The target is a DUF5611 domain-containing protein from Archaea.

Target sequence: METFEVKRGMAKSVLGDGGLGALAGKYFDDVKASNDDGFEGNFGILIKVNAHYNAKGQLVTDVEQMKGGDLEEFLSADGGREKAMDSRRRWSEFLDSATGYSPKQRGDKAKESAKKASKAKSAVSQARHFMKLSDVSEEKSALAEELITEIQECLDRGDFTRAASRGEKLGKMF

Starting minibinder sequence: MDDDDSSSSSSSFFSDRISDDLDSLLSKLLEEAESLGIHDKELYRFLAAIFSADSEEELFRLLSEFWEYLERKKRKKR

Predicted starting complex, target first:
Amino acid sequence: METFEVKRGMAKSVLGDGGLGALAGKYFDDVKASNDDGFEGNFGILIKVNAHYNAKGQLVTDVEQMKGGDLEEFLSADGGREKAMDSRRRWSEFLDSATGYSPKQRGDKAKESAKKASKAKSAVSQARHFMKLSDVSEEKSALAEELITEIQECLDRGDFTRAASRGEKLGKMF
Amino acid sequence: MDDDDSSSSSSSFFSDRISDDLDSLLSKLLEEAESLGIHDKELYRFLAAIFSADSEEELFRLLSEFWEYLERKKRKKR
């Protein structure tokens, strides 16, 4: 599962122009609507592709790629190499259209998000460590645990900016 | 829930940053293999590994090895 930042207004535009299913139909086969106004499809070495916009407007994706001996066999078949290359191109072009960002821009944003997630996780780990070793009041411990829960929920849904902000707040409690 | 290292950053960076350059380089290498008439299992193991690479470092290492493999095949045809 991978989460991509989406240019402001792009999710609304795509959803207003027939949805992710209509967009995905340009790139993948057997496109079916899924829950959360997303889609499921496939193409070539992409056995199963899922995507939807989350509540924050980020694109959540899940890709099952053919691997191992099955991939070797696919590549050996007539036209298989061309279709494998085309599979990668179609995924990248879908992401371009669904996010409004280029591959480089998506890479830069993913790096930023990873830093924010790391900071938030470090703050949670440090807070739990201090609460285990220190005589922290019941009230302060309860407030910290509420904040830790919020941070974990943010991380789970890919809200890394809020997770990092809540992590900074948690860190200041100690 | 410390699955962050496996789930996101290196895979995203690599795939998105060099996708066009990878496709161009790989297409050239595939054309070379086709011109040499190579269709053996070792070729398809290289290709499967390249398509499954998780990092830029791994991908460039595999492409280098693939190029050396092709050069060896060229010399042995003579």

All structures and binding outcomes described here were computed predictions, not measurements.

## Variant 1: E34W and Y44H

In the starting binder, E34 on helix 1 formed a salt bridge with target R81, and Y44 on helix 2 lay against target L75 and S76. Together, E34W and Y44H were predicted to destabilize the complex severely. No reliable pose emerged, so lost charge pairing and poorer packing were only possible explanations.

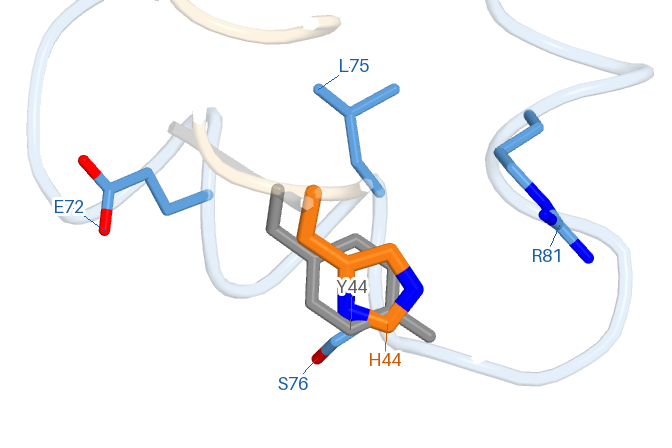
Y44H near target E72, L75, S76 and R81, with the old side chain gray, the new one orange and target residues blue. In every panel, a dashed line is a polar contact in that particular model; the text goes by what most predictions agree on, which may be fewer bonds.

## Variant 2: F51W

F51W enlarged a helix 2 residue that nestled among target I45, L75, A84, M85 and R88 and made a backbone hydrogen bond to Q65. The substitution was predicted to destabilize the complex. Tryptophan kept those contacts and added a backbone hydrogen bond to target R88, so the contacts did not explain the result.

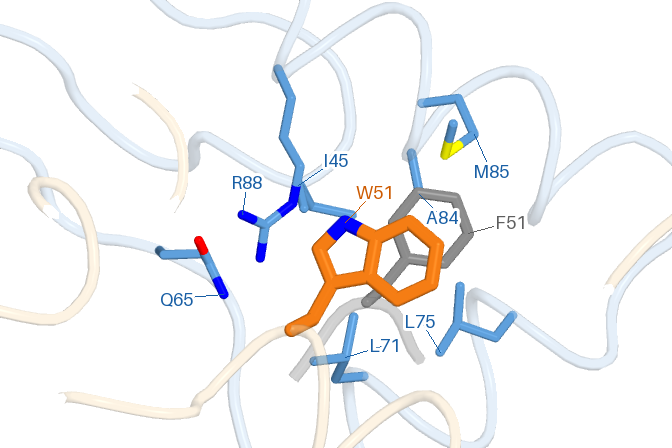
F51W among target I45, Q65, L75, A84, M85 and R88.

## Variant 3: L22D and E34L

Both substitutions fell on helix 1: L22D at a position without lasting target contact, and E34L at the salt bridge to target R81. The pair was predicted to destabilize the complex, and the binder could not be placed with confidence. Leucine cannot form a salt bridge, but the new aspartate may also have disturbed the binder's fold.

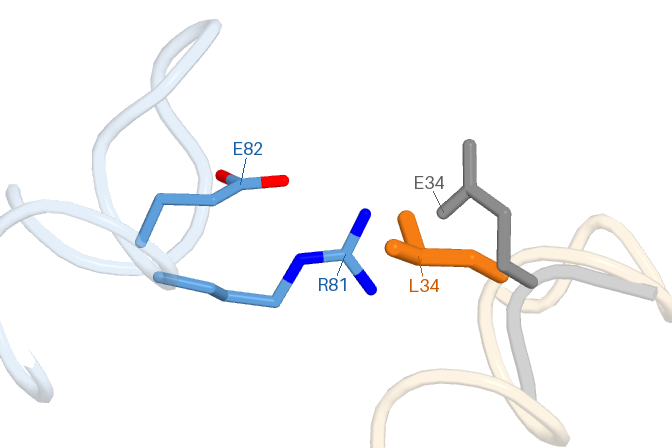
E34L beside target R81 and E82, with the variant overlaid on the parent's pose.

## Variant 4: D16M and A48P

D16M replaced a loop residue that touched target F4 and paired with R106, while A48P replaced a helix 2 residue resting on target L71 and E72. A strongly destabilized complex was predicted, with no dependable pose. Proline probably disrupted the helix, although the lost charge could also have contributed.

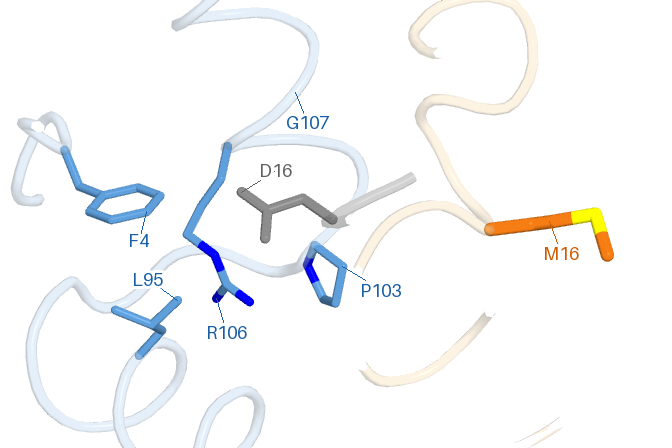
D16M near target F4, L95 and R106, with the variant overlaid on the parent's pose.

## Variant 5: A48S

A48S added a hydroxyl to the small side chain facing target L71 and E72. This was predicted to destabilize the complex. Serine retained both neighbors, but binder R45 lost its contact with target E72. Alanine, being nonpolar and a better helix former, may have suited this position better.

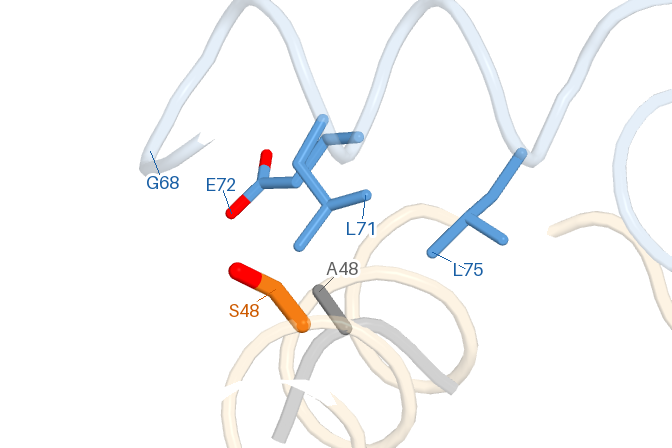
A48S beside target G68, L71, E72 and L75.

## Variant 6: L43A and L47M

On helix 2, L43A shortened a side chain that grazed target R81, and L47M changed one that packed against it. The combination was predicted to stabilize the complex and became the parent sequence. A43 made no persistent target contact, while M47 stayed against R81. Flexible methionine may have fitted the arginine's aliphatic stem better, but neither substitution was tested alone.

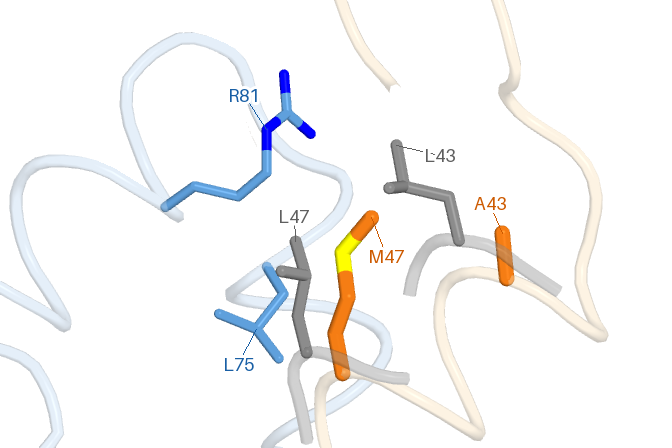
L47M and L43A near target L75 and R81.

## Variant 7: D16M and L26A

In the new parent sequence, D16 touched target L95 and paired with R106, and L26 on helix 1 leaned on target M85. Introducing D16M and L26A was predicted to destabilize the complex. Neither new residue held a steady contact, and the binder shifted: its R17 reached target R106 and G107, its Y44 hydrogen-bonded to target R81, and its F51 left target R88. Losing either the salt bridge or the hydrophobic contact could have been responsible.

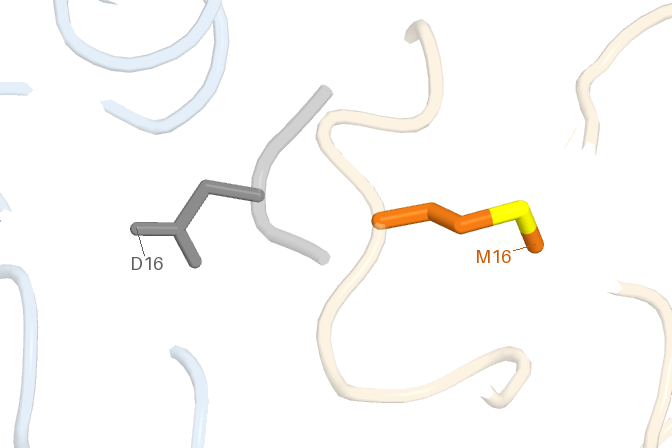
D16M, with the parent binder overlaid on the variant's pose.

## Variant 8: R45E

R45E reversed the charge of a helix 2 residue lying against target E72. The reversal was predicted to destabilize the complex. It brought two carboxylates close together, and their repulsion probably outweighed a new salt bridge between binder K41 and target E72.

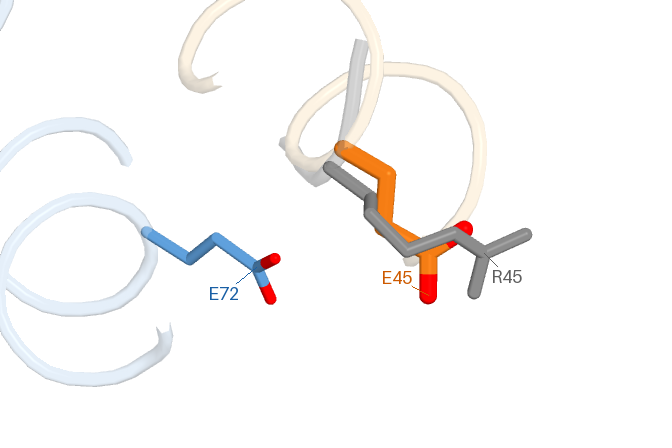
R45E next to target E72.

## Variant 9: F14L and E34V

F14L removed an aromatic ring in the loop that rested on target R88, and E34V removed the acidic partner of target R81. The prediction was a destabilized complex. L14 only brushed R88, and V34 touched R81 without pairing with its charge. Either loss might have mattered.

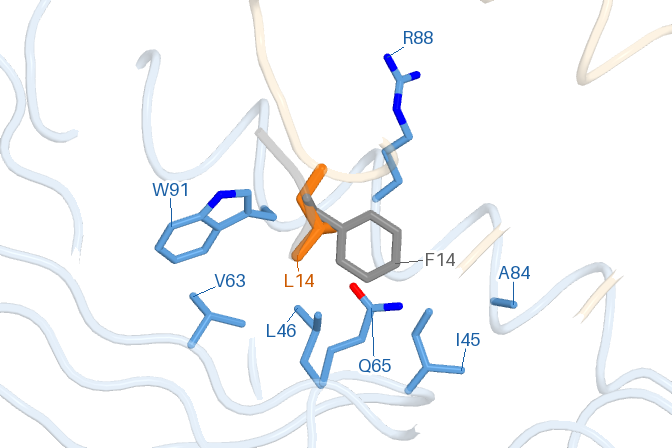
F14L near target I45, Q65, R88 and W91.

## Variant 10: D16M and A48G

D16M, at the loop contact with target L95 and R106, was combined with A48G, opposite target L71 and E72. These substitutions were predicted to destabilize the complex greatly. In a shifted pose, M16 merely skimmed target R88, and G48 hardly reached target L71 and L75. New contacts from binder F14 and I18 came with losses, including the salt bridge from binder R17 to target E2. Removing both a charge and a helix-favoring methyl group plausibly loosened two sites at once.

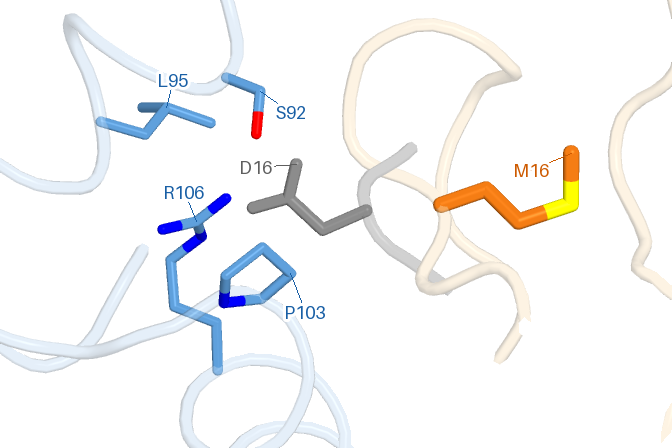
D16M with target S92, L95, P103 and R106.

## Variant 11: E34D

E34D shortened the side chain paired with target R81 while preserving its charge. It was predicted to stabilize the complex and was carried into the parent sequence. D34 kept the salt bridge despite lying near the like charge of target E82, and binder F13 and R17 gained contacts with target W91 and G107, respectively. The shorter acid may have let the binder settle more favorably.

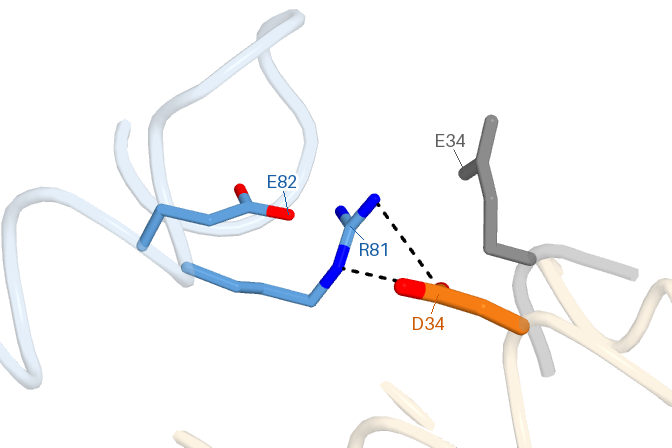
E34D beside target R81 and E82.

## Variant 12: R45W and F51L

R45W altered a residue now only lightly touching target E72, and F51L removed the ring seated among target I45, L75, A84, M85 and R88. A large destabilization of the complex was predicted. W45 packed against target E72, while L51 kept the backbone hydrogen bond and touched target L71, L75 and R88 but lost I45, A84 and M85. An underfilled pocket was a likely cause, though R45W could not be excluded.

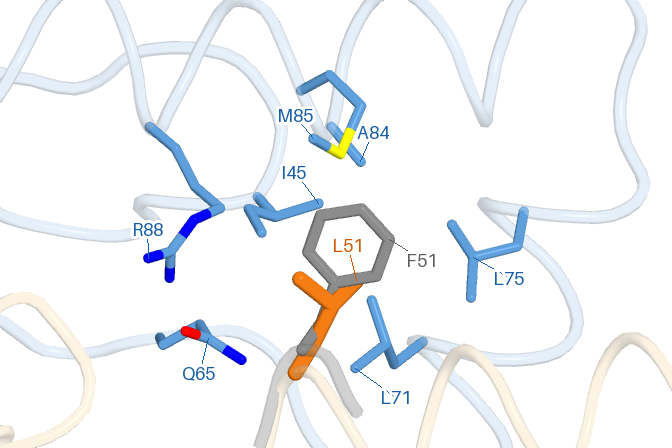
F51L among target I45, L71, L75, A84, M85 and R88.

## Variant 13: R17P

The binder's loop residue R17 formed a salt bridge with target E2 and touched G107. On its own, R17P was predicted to destabilize the complex. Proline met target P103 instead, binder D16 came near the like-charged target E2, and binder F13 lost target L46, V63 and Q65. The missing charge and rearranged loop apparently cost more than new contacts from binder S15 and I18 returned.

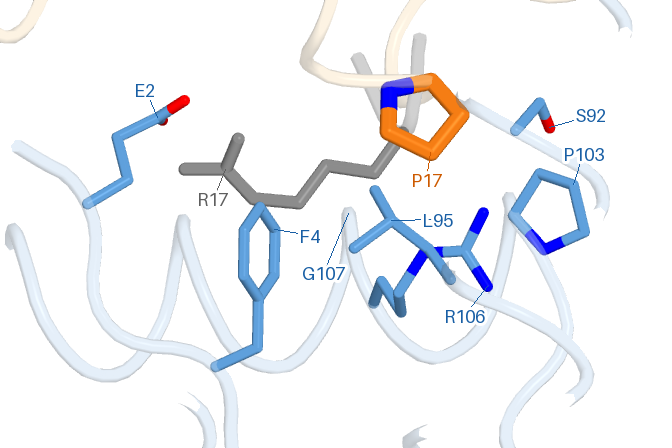
R17P near target E2, P103, R106 and G107.

## Variant 14: R17P and Y44F

R17P again removed the partner of target E2, this time with Y44F, which took the hydroxyl from the ring on target L75 and S76. The pair was predicted to destabilize the complex sharply. F44 preserved the tyrosine's contacts, but P17 had no stable target partner and binder F13 lost the same contacts as before. Proline probably explained part of the decline, but the contacts did not clearly explain its greater size.

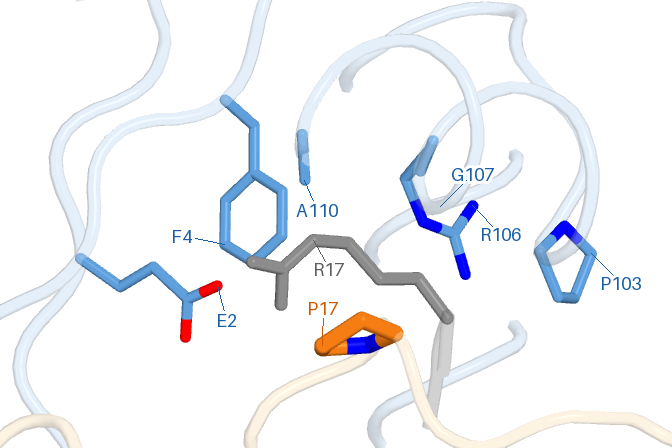
R17P with target E2, F4, P103, R106, G107 and A110.

## Variant 15: R17Y and F51Y

R17Y replaced the arginine paired with target E2, and F51Y added a hydroxyl to the ring in the pocket around target I45, L75 and M85. Here the complex was predicted to be heavily destabilized, and no trustworthy pose was found. A lost salt bridge and a buried polar group were both plausible causes.

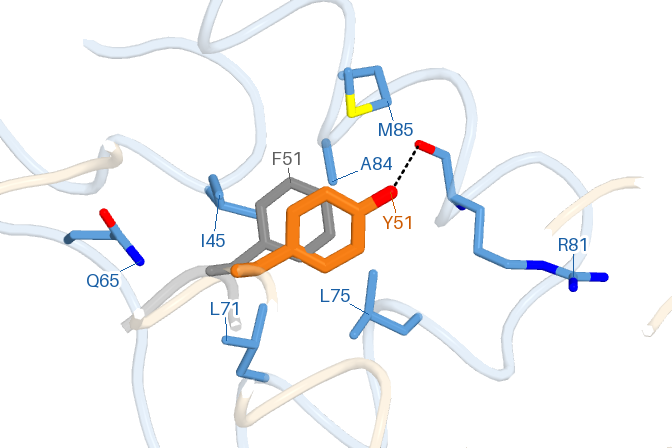
F51Y among target I45, L75, A84 and M85, with the variant overlaid on the parent's pose.

## Variant 16: Y44I and L59M

Y44I exchanged the ring on target L75 and S76 for a branched aliphatic side chain, and L59M changed a helix 3 residue at the edge of target R88. Together they were predicted to stabilize the complex, and both entered the parent sequence. I44 packed against target E72 and L75, while M59 remained peripheral, and binder F13 and R17 lost target L46 and G107, respectively. A better fit at position 44 was possible, but the two effects were not separated.

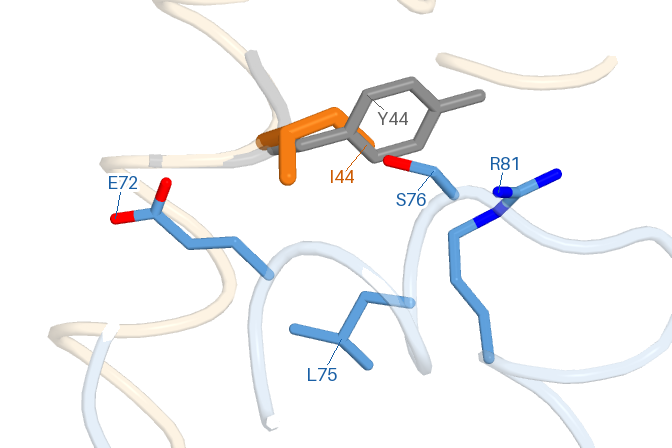
Y44I near target E72, L75, S76 and R81.

## Variant 17: F14W and I44F

F14W enlarged a loop residue that by now had no consistent target contact, and I44F restored a ring where isoleucine met target E72 and L75. The predicted stability of the complex was essentially unchanged, and the parent sequence was retained. W14 found no steady partner, while F44 touched target L75, S76 and R81 in a shifted pose that brought binder R45 and A48 against target E72. This surface seemed to accept more than one hydrophobic shape.

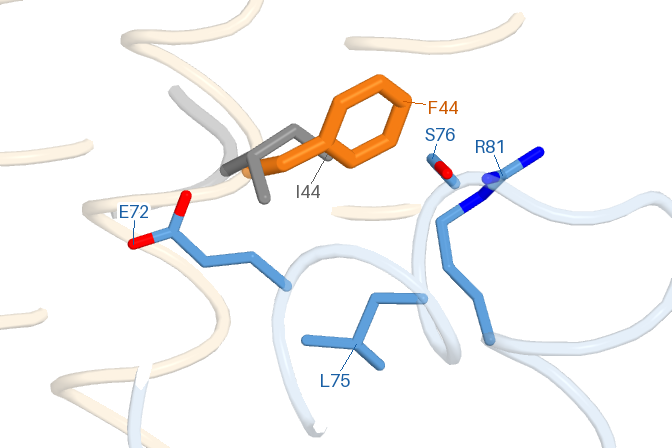
I44F near target E72, L75, S76 and R81.

## What the predictions favored

The best design was variant 16, carrying E34D, L43A, Y44I, L47M and L59M. Its complex was predicted to be far more stable than the starting one, with a confidently modelled interface.

Final sequence: MDDDDSSSSSSSFFSDRISDDLDSLLSKLLEEADSLGIHDKEAIRFMAAIFSADSEEEMFRLLSEFWEYLERKKRKKR

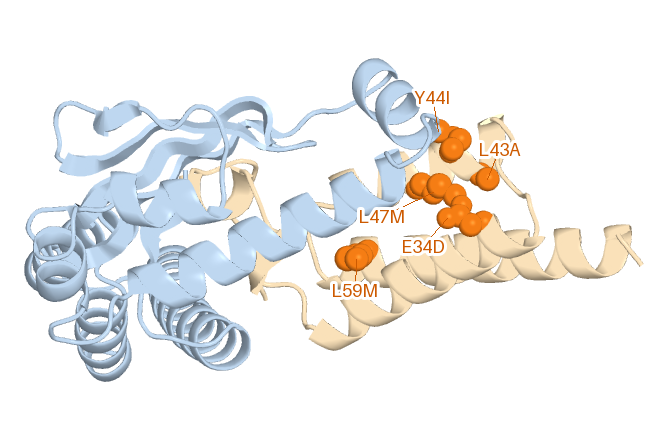
The final complex, with the target pale blue, the binder pale orange and side chains that differ from the start as orange spheres.

The predictions favored a hydrophobic center built on binder F51, seated among target I45, L75, A84, M85 and R88 with a backbone hydrogen bond to Q65. Nonpolar binder residues surrounded it: L26 and L30 on target M85, M47 on target R81, I44 on target E72 and L75, and a small A48 on target L71. Complementary charges completed the interface, with binder D16, D23 and D34 pairing with target R106, R88 and R81, respectively, and binder R17 with target E2. At position 34, aspartate was preferred to glutamate.

Single substitutions argued against tryptophan at binder position 51, serine at 48, glutamate at 45 and proline at 17. With less certainty, because the substitutions came in pairs, the predictions also disfavored removing the acids at 16 and 34, trimming L26, placing glycine or proline at 48, and using leucine or tyrosine at 51.